The target is a colicin from Pseudomonadota, possibly a single domain of it.

Target sequence: MKKLPDWLYIWIVKALLGEIYPSIRAIAVGFNAERTLILRYYLDREMEESDRESIDDVIANILANTSSNDEIKNVVDEVFFDLRSFKDLEPLDGFVYLRKEIK

Starting nanobody, numbered sequentially along its chain: QLQLVESGGGLVQAGGSMRLSCAASGTILKGYAGWHRQAPGKQRELVARIFRDSTYYDDSVKGRFTISRDNTKNTVYLQMNSLKVEDTAVYYCAAEQRVSGFGFGPVEVYWGQGTQVTVSS

Computed backbone of the complex, before any changes:
Amino acid sequence: MKKLPDWLYIWIVKALLGEIYPSIRAIAVGFNAERTLILRYYLDREMEESDRESIDDVIANILANTSSNDEIKNVVDEVFFDLRSFKDLEPLDGFVYLRKEIK
Amino acid sequence: QLQLVESGGGLVQAGGSMRLSCAASGTILKGYAGWHRQAPGKQRELVARIFRDSTYYDDSVKGRFTISRDNTKNTVYLQMNSLKVEDTAVYYCAAEQRVSGFGFGPVEVYWGQGTQVTVSS
């Protein structure tokens, strides 16, 4: 099983500081051999414009760490309204955020 | 497609000032824009970036360099004051831009070709 590089994991975690809000259930990340980063949000409600704005900030914070296109070629974001149990959510190469769910 | 052209580099005495410009064309800058530099024999490093109302500076330039954006000219600037010999490098403009496509479309980073800054003692 392929795992995120440690440097990328660190960049993503730092980029999420201040950008986690209650409606986010989970964030999964994929990173392929062509250096495309997939950033997938699972929300507990339909997407709103504020979600677009926050995801744009996260992407900008991630890409600001790059020195060239050799680290990350591009970023693709995906947003889903999904209330399924976490075990049923597609984790890609792993979750970088999981909301604590009670009930 | 976004294209970036840097200008304003050259030779300057230590302690002097210089302003770099990065003119964008093809599309309007919407994402992060910033300046990187590459000194001889070193890796390219981030110097400063700007996104909306937020700025970032590398510790080595904090207090001496100022990044700004003029949206009416689609241009990003780097004001460099109190220049040191250690600031000698090729300076590259970088900007991210969302490309149309699946979902929200991919975001890519675009780079200029660089402008030389040489600080003499």

All structures and binding effects described here are computed, not measured.

## Trial 1: R98Y/F102H

In the binder's CDR3, R98 forms salt bridges with target D56 and D77, close to the like-charged target R52, while F102 has no steady partner. R98Y/F102H is expected to reduce affinity greatly. No reliable pose emerges, so contacts cannot explain the loss.

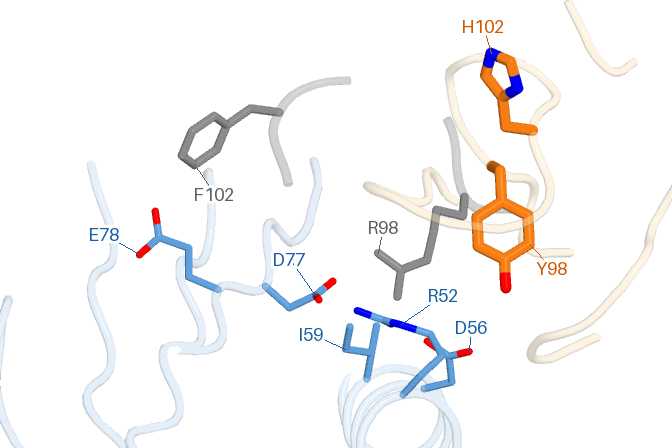
R98Y/F102H laid onto the earlier pose, with old side chains gray, new ones orange and target R52, D56 and D77 blue. The close-ups each come from a single predicted structure, whose polar contacts are dashed; some don't hold up in repeat predictions, and the text doesn't count them.

## Trial 2: F102H/V107F

F102H returns alongside a replacement of V107, which touches target I59 and L63 and pairs backbones with target V75. Again, a large reduction in affinity is expected. The pose is uncertain; phenylalanine may be too bulky, but F102H could also be responsible.

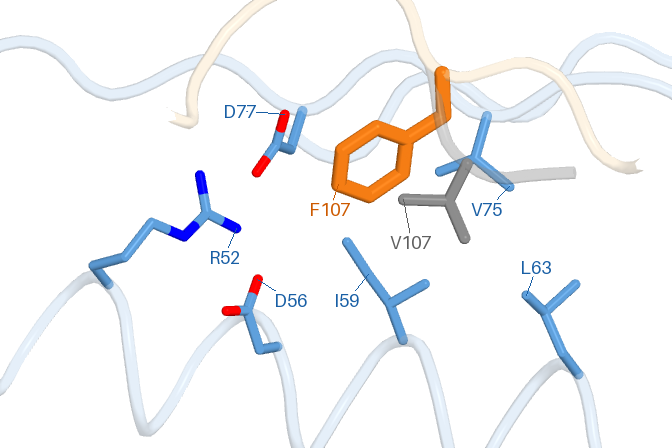
V107F beside target I59, L63 and V75.

## Trial 3: F51H/V109L

F51 in CDR2 rests against target D57 and A60, and V109 in CDR3 against target L63. The pair is expected to enhance affinity and becomes the running best. H51 keeps both contacts and hydrogen-bonds to target D57, suggesting that a polar ring suits this acidic helix. L109 meets target T66 and bonds backbone to backbone with target K73. Either replacement could supply the gain.

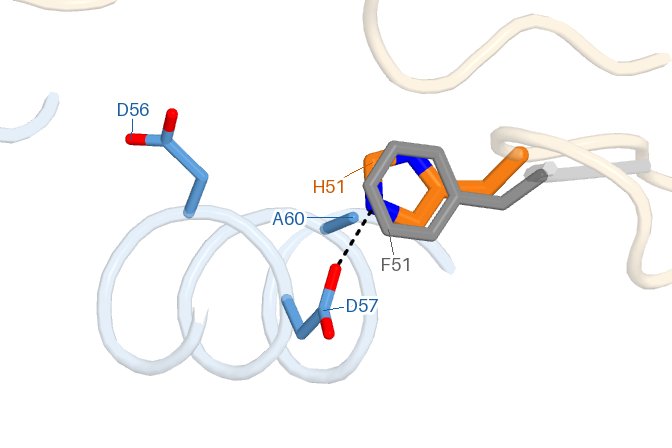
F51H beside target D56, D57 and A60.

## Trial 4: S54R/P106V

S54 in CDR2 has no stable contact, and P106 in CDR3 lies against target V76. These replacements are expected to enhance affinity, and both are kept. R54 forms a salt bridge with target E19. V106 only brushes the target, but binder G103 gains a backbone hydrogen bond to target V79. Removing proline may help the loop settle along that strand.

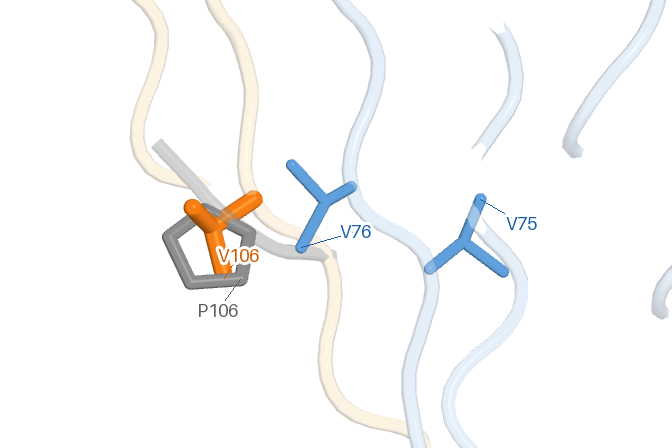
P106V near target V75 and V76.

## Trial 5: F104N/G105Y

In CDR3, F104 leans on target V76, while G105 uses its backbone to hydrogen-bond with target D77. Replacing both is expected to reduce affinity sharply. N104 makes little contact. Y105 retains backbone pairing and meets target R52, but the loop loses its hold on target M47 and V79, perhaps because it shifts to accommodate the ring.

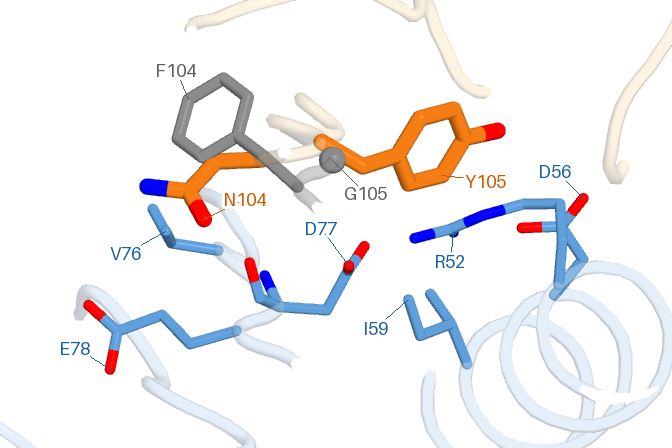
F104N/G105Y near target R52, V76, D77 and E78.

## Trial 6: R98V/F104E

Binder R98 bridges target D56 and D77, and binder F104 contacts target V76. The expected result is reduced affinity. V98 has no steady partner, and E104 only grazes target R52 and D77. Valine is probably too short to reach the aspartates, and glutamate may be unwelcome beside them.

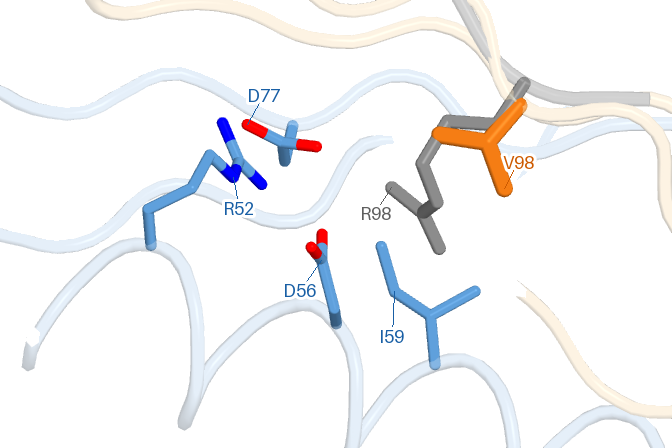
R98V near target R52, D56 and D77.

## Trial 7: R98T/E108F

The same bridging arginine changes along with CDR3's E108, which lightly touches target K73 and N74. This pair, too, is expected to reduce affinity. F108 settles against target N74, but T98 loses contact, and binder L109 loses its backbone bond to target K73. Those losses plausibly outweigh the added packing.

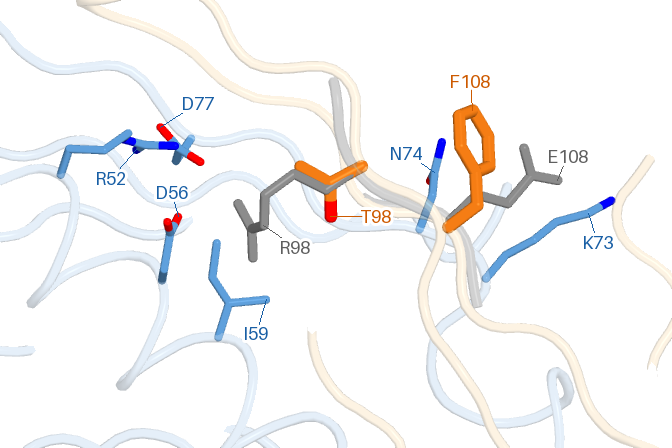
R98T/E108F near target D56, K73, N74 and D77.

## Trial 8: R52L/S100I

The binder's R52, in CDR2, forms a salt bridge with target D57; S100, in CDR3, skims the target's own R52. R52L/S100I is expected to reduce affinity. I100 sits more snugly against target R52, but L52 scarcely reaches target D57, and binder R98 loses its bridge to target D77. Fewer polar links to these acids may explain the decline.

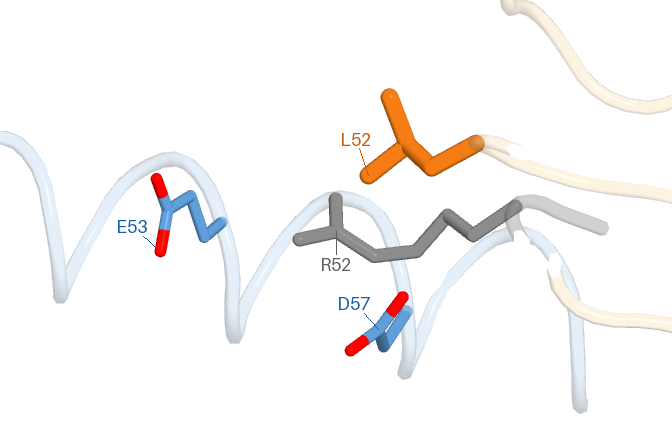
Binder R52L near target E53 and D57.

## Trial 9: Y32F/V107F

Y32 in CDR1 covers target A60, L63 and A64. Binder V107 touches target I59 and pairs with target V75. The combination is expected to reduce affinity severely. F32 loses target L63, while F107 keeps its backbone bond and presses against target D56, I59 and V75. Both variants containing V107F fare badly, suggesting crowding, though neither isolates it.

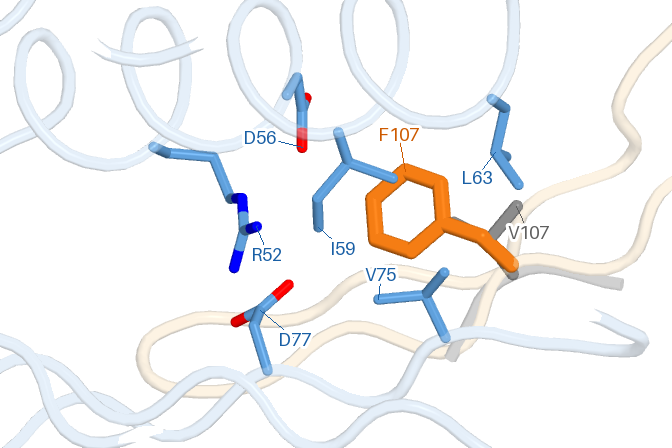
V107F among target D56, I59 and V75.

## Trial 10: G103D/V106G

In CDR3, G103 pairs backbones with target V79, and V106 brushes target V75 and V76. Changing them is expected to reduce affinity. D103 loses the pairing, and G106 makes only faint contacts. Glycine at 103 may permit a backbone shape that aspartate disfavors.

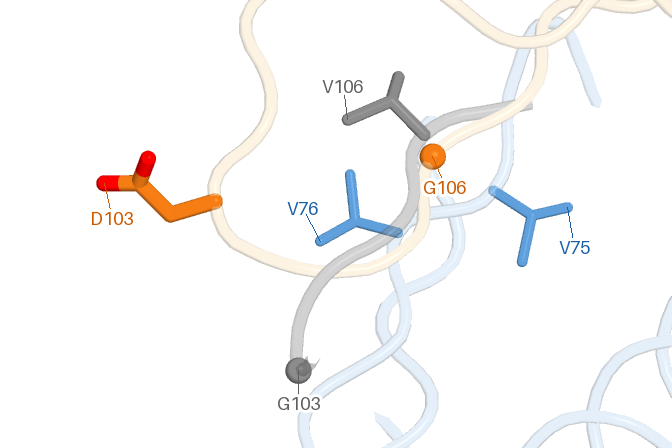
G103D/V106G near target V75 and V76, with the old binder laid onto the new pose.

## Trial 11: Y56G/F102Y

Y56 in CDR2 has no lasting target contact, whereas binder F102 now lies against target M47 and E48. Enhanced affinity is expected, making this variant the running best. Neither new residue holds a steady contact. Binder L109 gains packing against target L63, but the contacts offer no clear explanation.

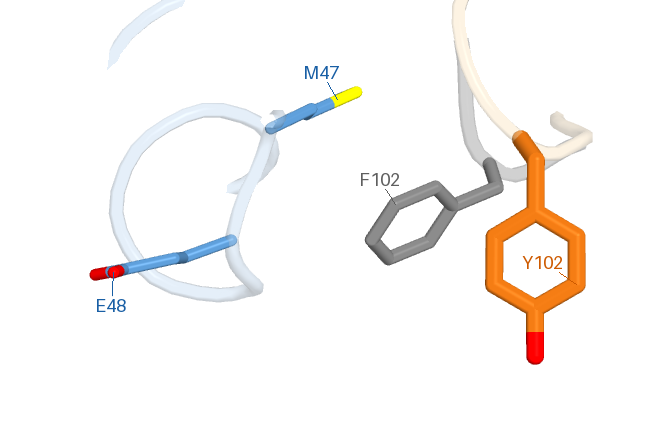
F102Y near target M47 and E48.

## Trial 12: R52Y/F104Y

Binder R52 touches target E53 and forms a salt bridge with target D57, while the backbone of binder F104 bonds to target R52. Affinity is expected to stay about the same, and the running best stands. Y52 hydrogen-bonds to target D56, and Y104 makes only glancing contacts. One polar link to the helix may substitute for another.

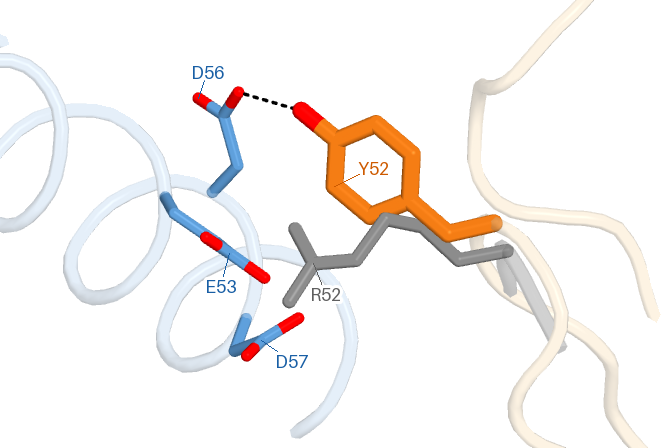
Binder R52Y beside target E53, D56 and D57.

## Trial 13: R54Y/G105K

Binder R54 now forms its salt bridge with target D57, and binder G105 bonds to target D77. This pair is expected to reduce affinity steeply. Y54 loses contact. K105 bridges target D56 and D77, but sits near the positive target R52, and binder R98 loses its own bridge to target D77. Lysine may compete with that arginine instead of reinforcing it.

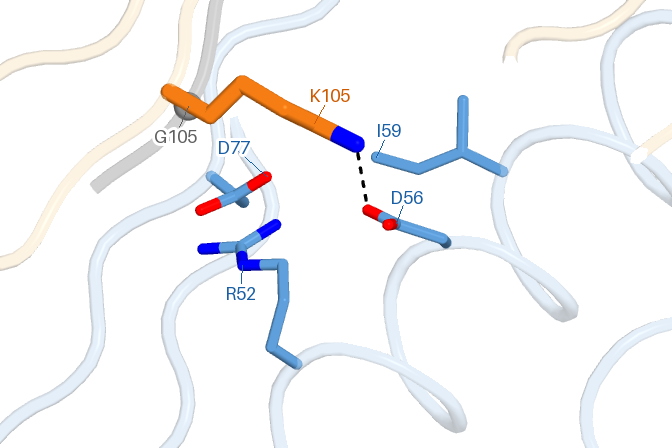
G105K among target R52, D56 and D77.

## Trial 14: Y32H/F104M

Binder Y32 lies across target A60, L63 and A64, and binder F104 offers its backbone to target R52. The replacements are expected to reduce affinity. H32 leaves target L63 and A64 and bonds to target D57, while binder H51 loses packing nearby. M104 meets target E78. Uncovering the helix's hydrophobic patch is one likely cost.

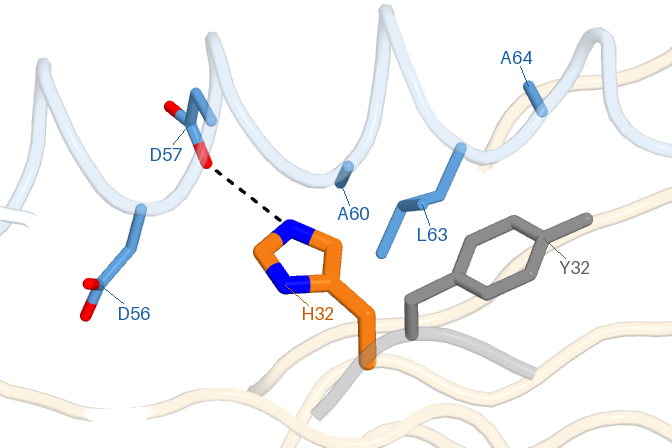
Y32H beside target D57, A60, L63 and A64.

## Trial 15: R98P/F104Y

Binder R98 holds target D56 and D77, and binder F104 bonds to target R52. Here the expectation is reduced affinity. P98 has no steady contact, while Y104 rests on target V76. Since F104Y appeared in a neutral pair in trial 12, suspicion falls on proline, which is short and constrains the backbone.

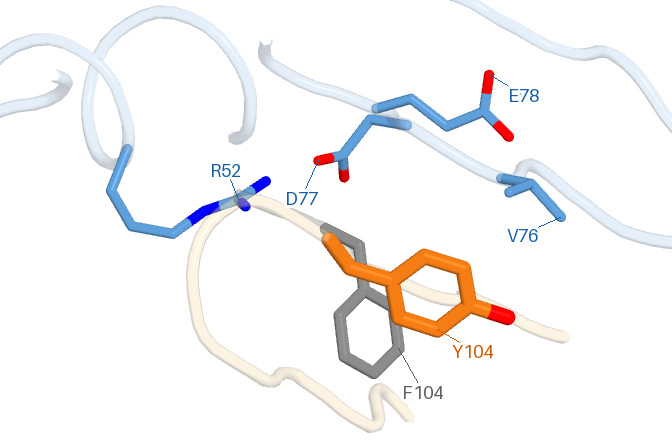
F104Y near target R52, V76, D77 and E78.

## Trial 16: E96A/V107T

In CDR3, E96 just reaches target L63, and V107 pairs backbones with target V75. E96A/V107T is expected to enhance affinity and is carried forward. A96 still only grazes the target. T107 keeps the pairing and contacts target I59, and binder H51, G101 and W111 gain hydrogen bonds. Removing a negative charge near an acidic target may help, while threonine preserves valine's compact shape.

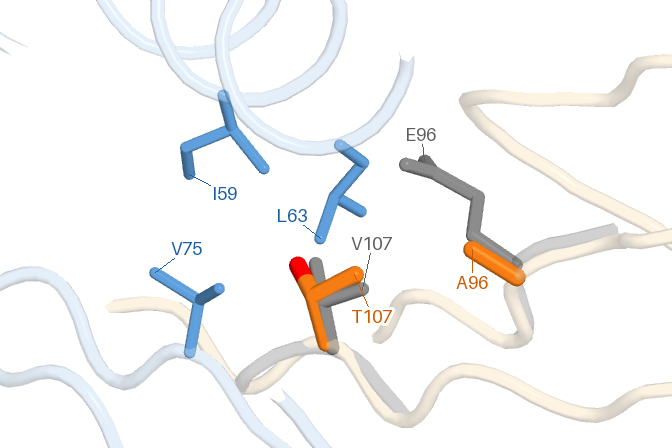
E96A/V107T near target I59, L63 and V75.

## Trial 17: S100Y/E108D

Both CDR3 residues make light contact, S100 with target R52 and E108 with target K73 and N74. Little change in affinity is expected, so neither replacement is kept. Y100 hydrogen-bonds to target D56, and D108 to target N74. However, binder H51 and Y102 lose hydrogen bonds, possibly cancelling the benefit.

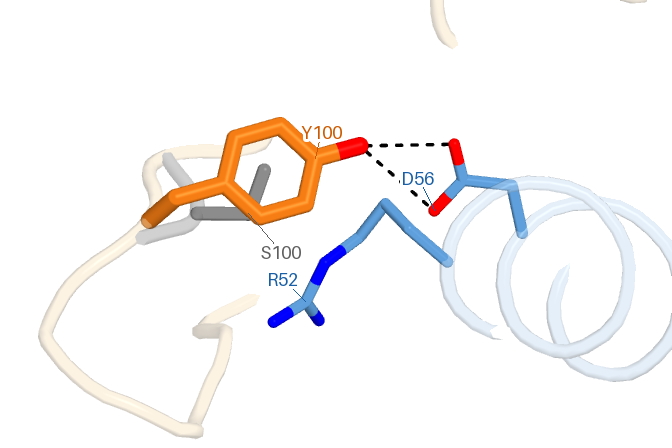
S100Y beside target R52 and D56.

## Trial 18: R98H/G101D

In CDR3, R98 bridges target D56 and D77, and the backbone of G101 bonds to target R52. The pair is expected to leave affinity roughly unchanged and is not adopted. H98 lightly touches the arginine's former partners, while D101 has no steady contact. The salt bridges therefore seem dispensable here, perhaps because histidine still reaches a patch that valine, threonine and proline miss.

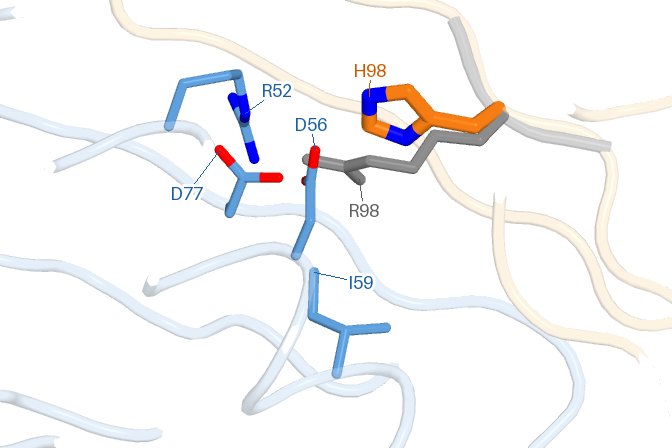
R98H near target R52, D56 and D77.

## What the predictions favor

The overall best design comes from trial 16. It carries F51H/S54R/Y56G/E96A/F102Y/P106V/V107T/V109L, a set expected to enhance affinity greatly over the start.

Final sequence: QLQLVESGGGLVQAGGSMRLSCAASGTILKGYAGWHRQAPGKQRELVARIHRDRTGYDDSVKGRFTISRDNTKNTVYLQMNSLKVEDTAVYYCAAAQRVSGYGFGVTELYWGQGTQVTVSS

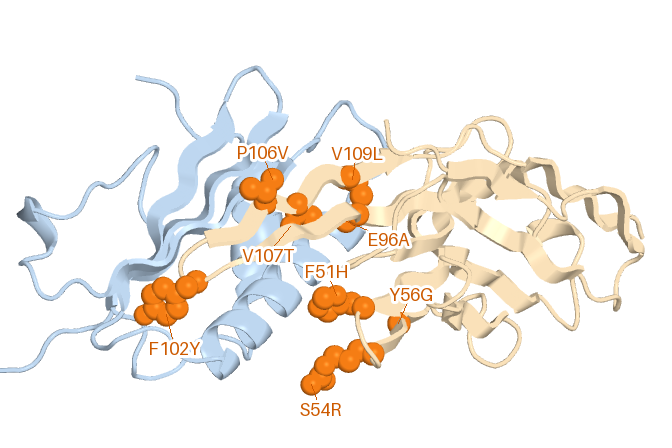
The final complex, with the target pale blue, the binder pale orange and side chains differing from the start as orange spheres.

The predictions favor a CDR3 that runs along the target's strand, with binder G103, G105, T107 and L109 pairing backbones with target V79, D77, V75 and K73. They support glycine at 103 and 105 and a compact, branched residue at 107.

On the target's helix, the hydrophobic patch at A60, L63 and A64 suits binder Y32, with binder L109 alongside. The acidic target D56 and D57 suit hydrogen-bond donors with enough reach: histidine at binder position 51, arginine or possibly tyrosine at 52, and arginine or possibly histidine at 98. Framework H36, R44 and W111 contact the target loop from T66 to N69, but were never varied.

The predictions disfavor bulky residues at binder positions 105 and 107, short ones at 98, leucine at 52, acids at 103 or 104, and histidine at 32 or 102. Because replacements always came in pairs, each single-position preference remains an inference.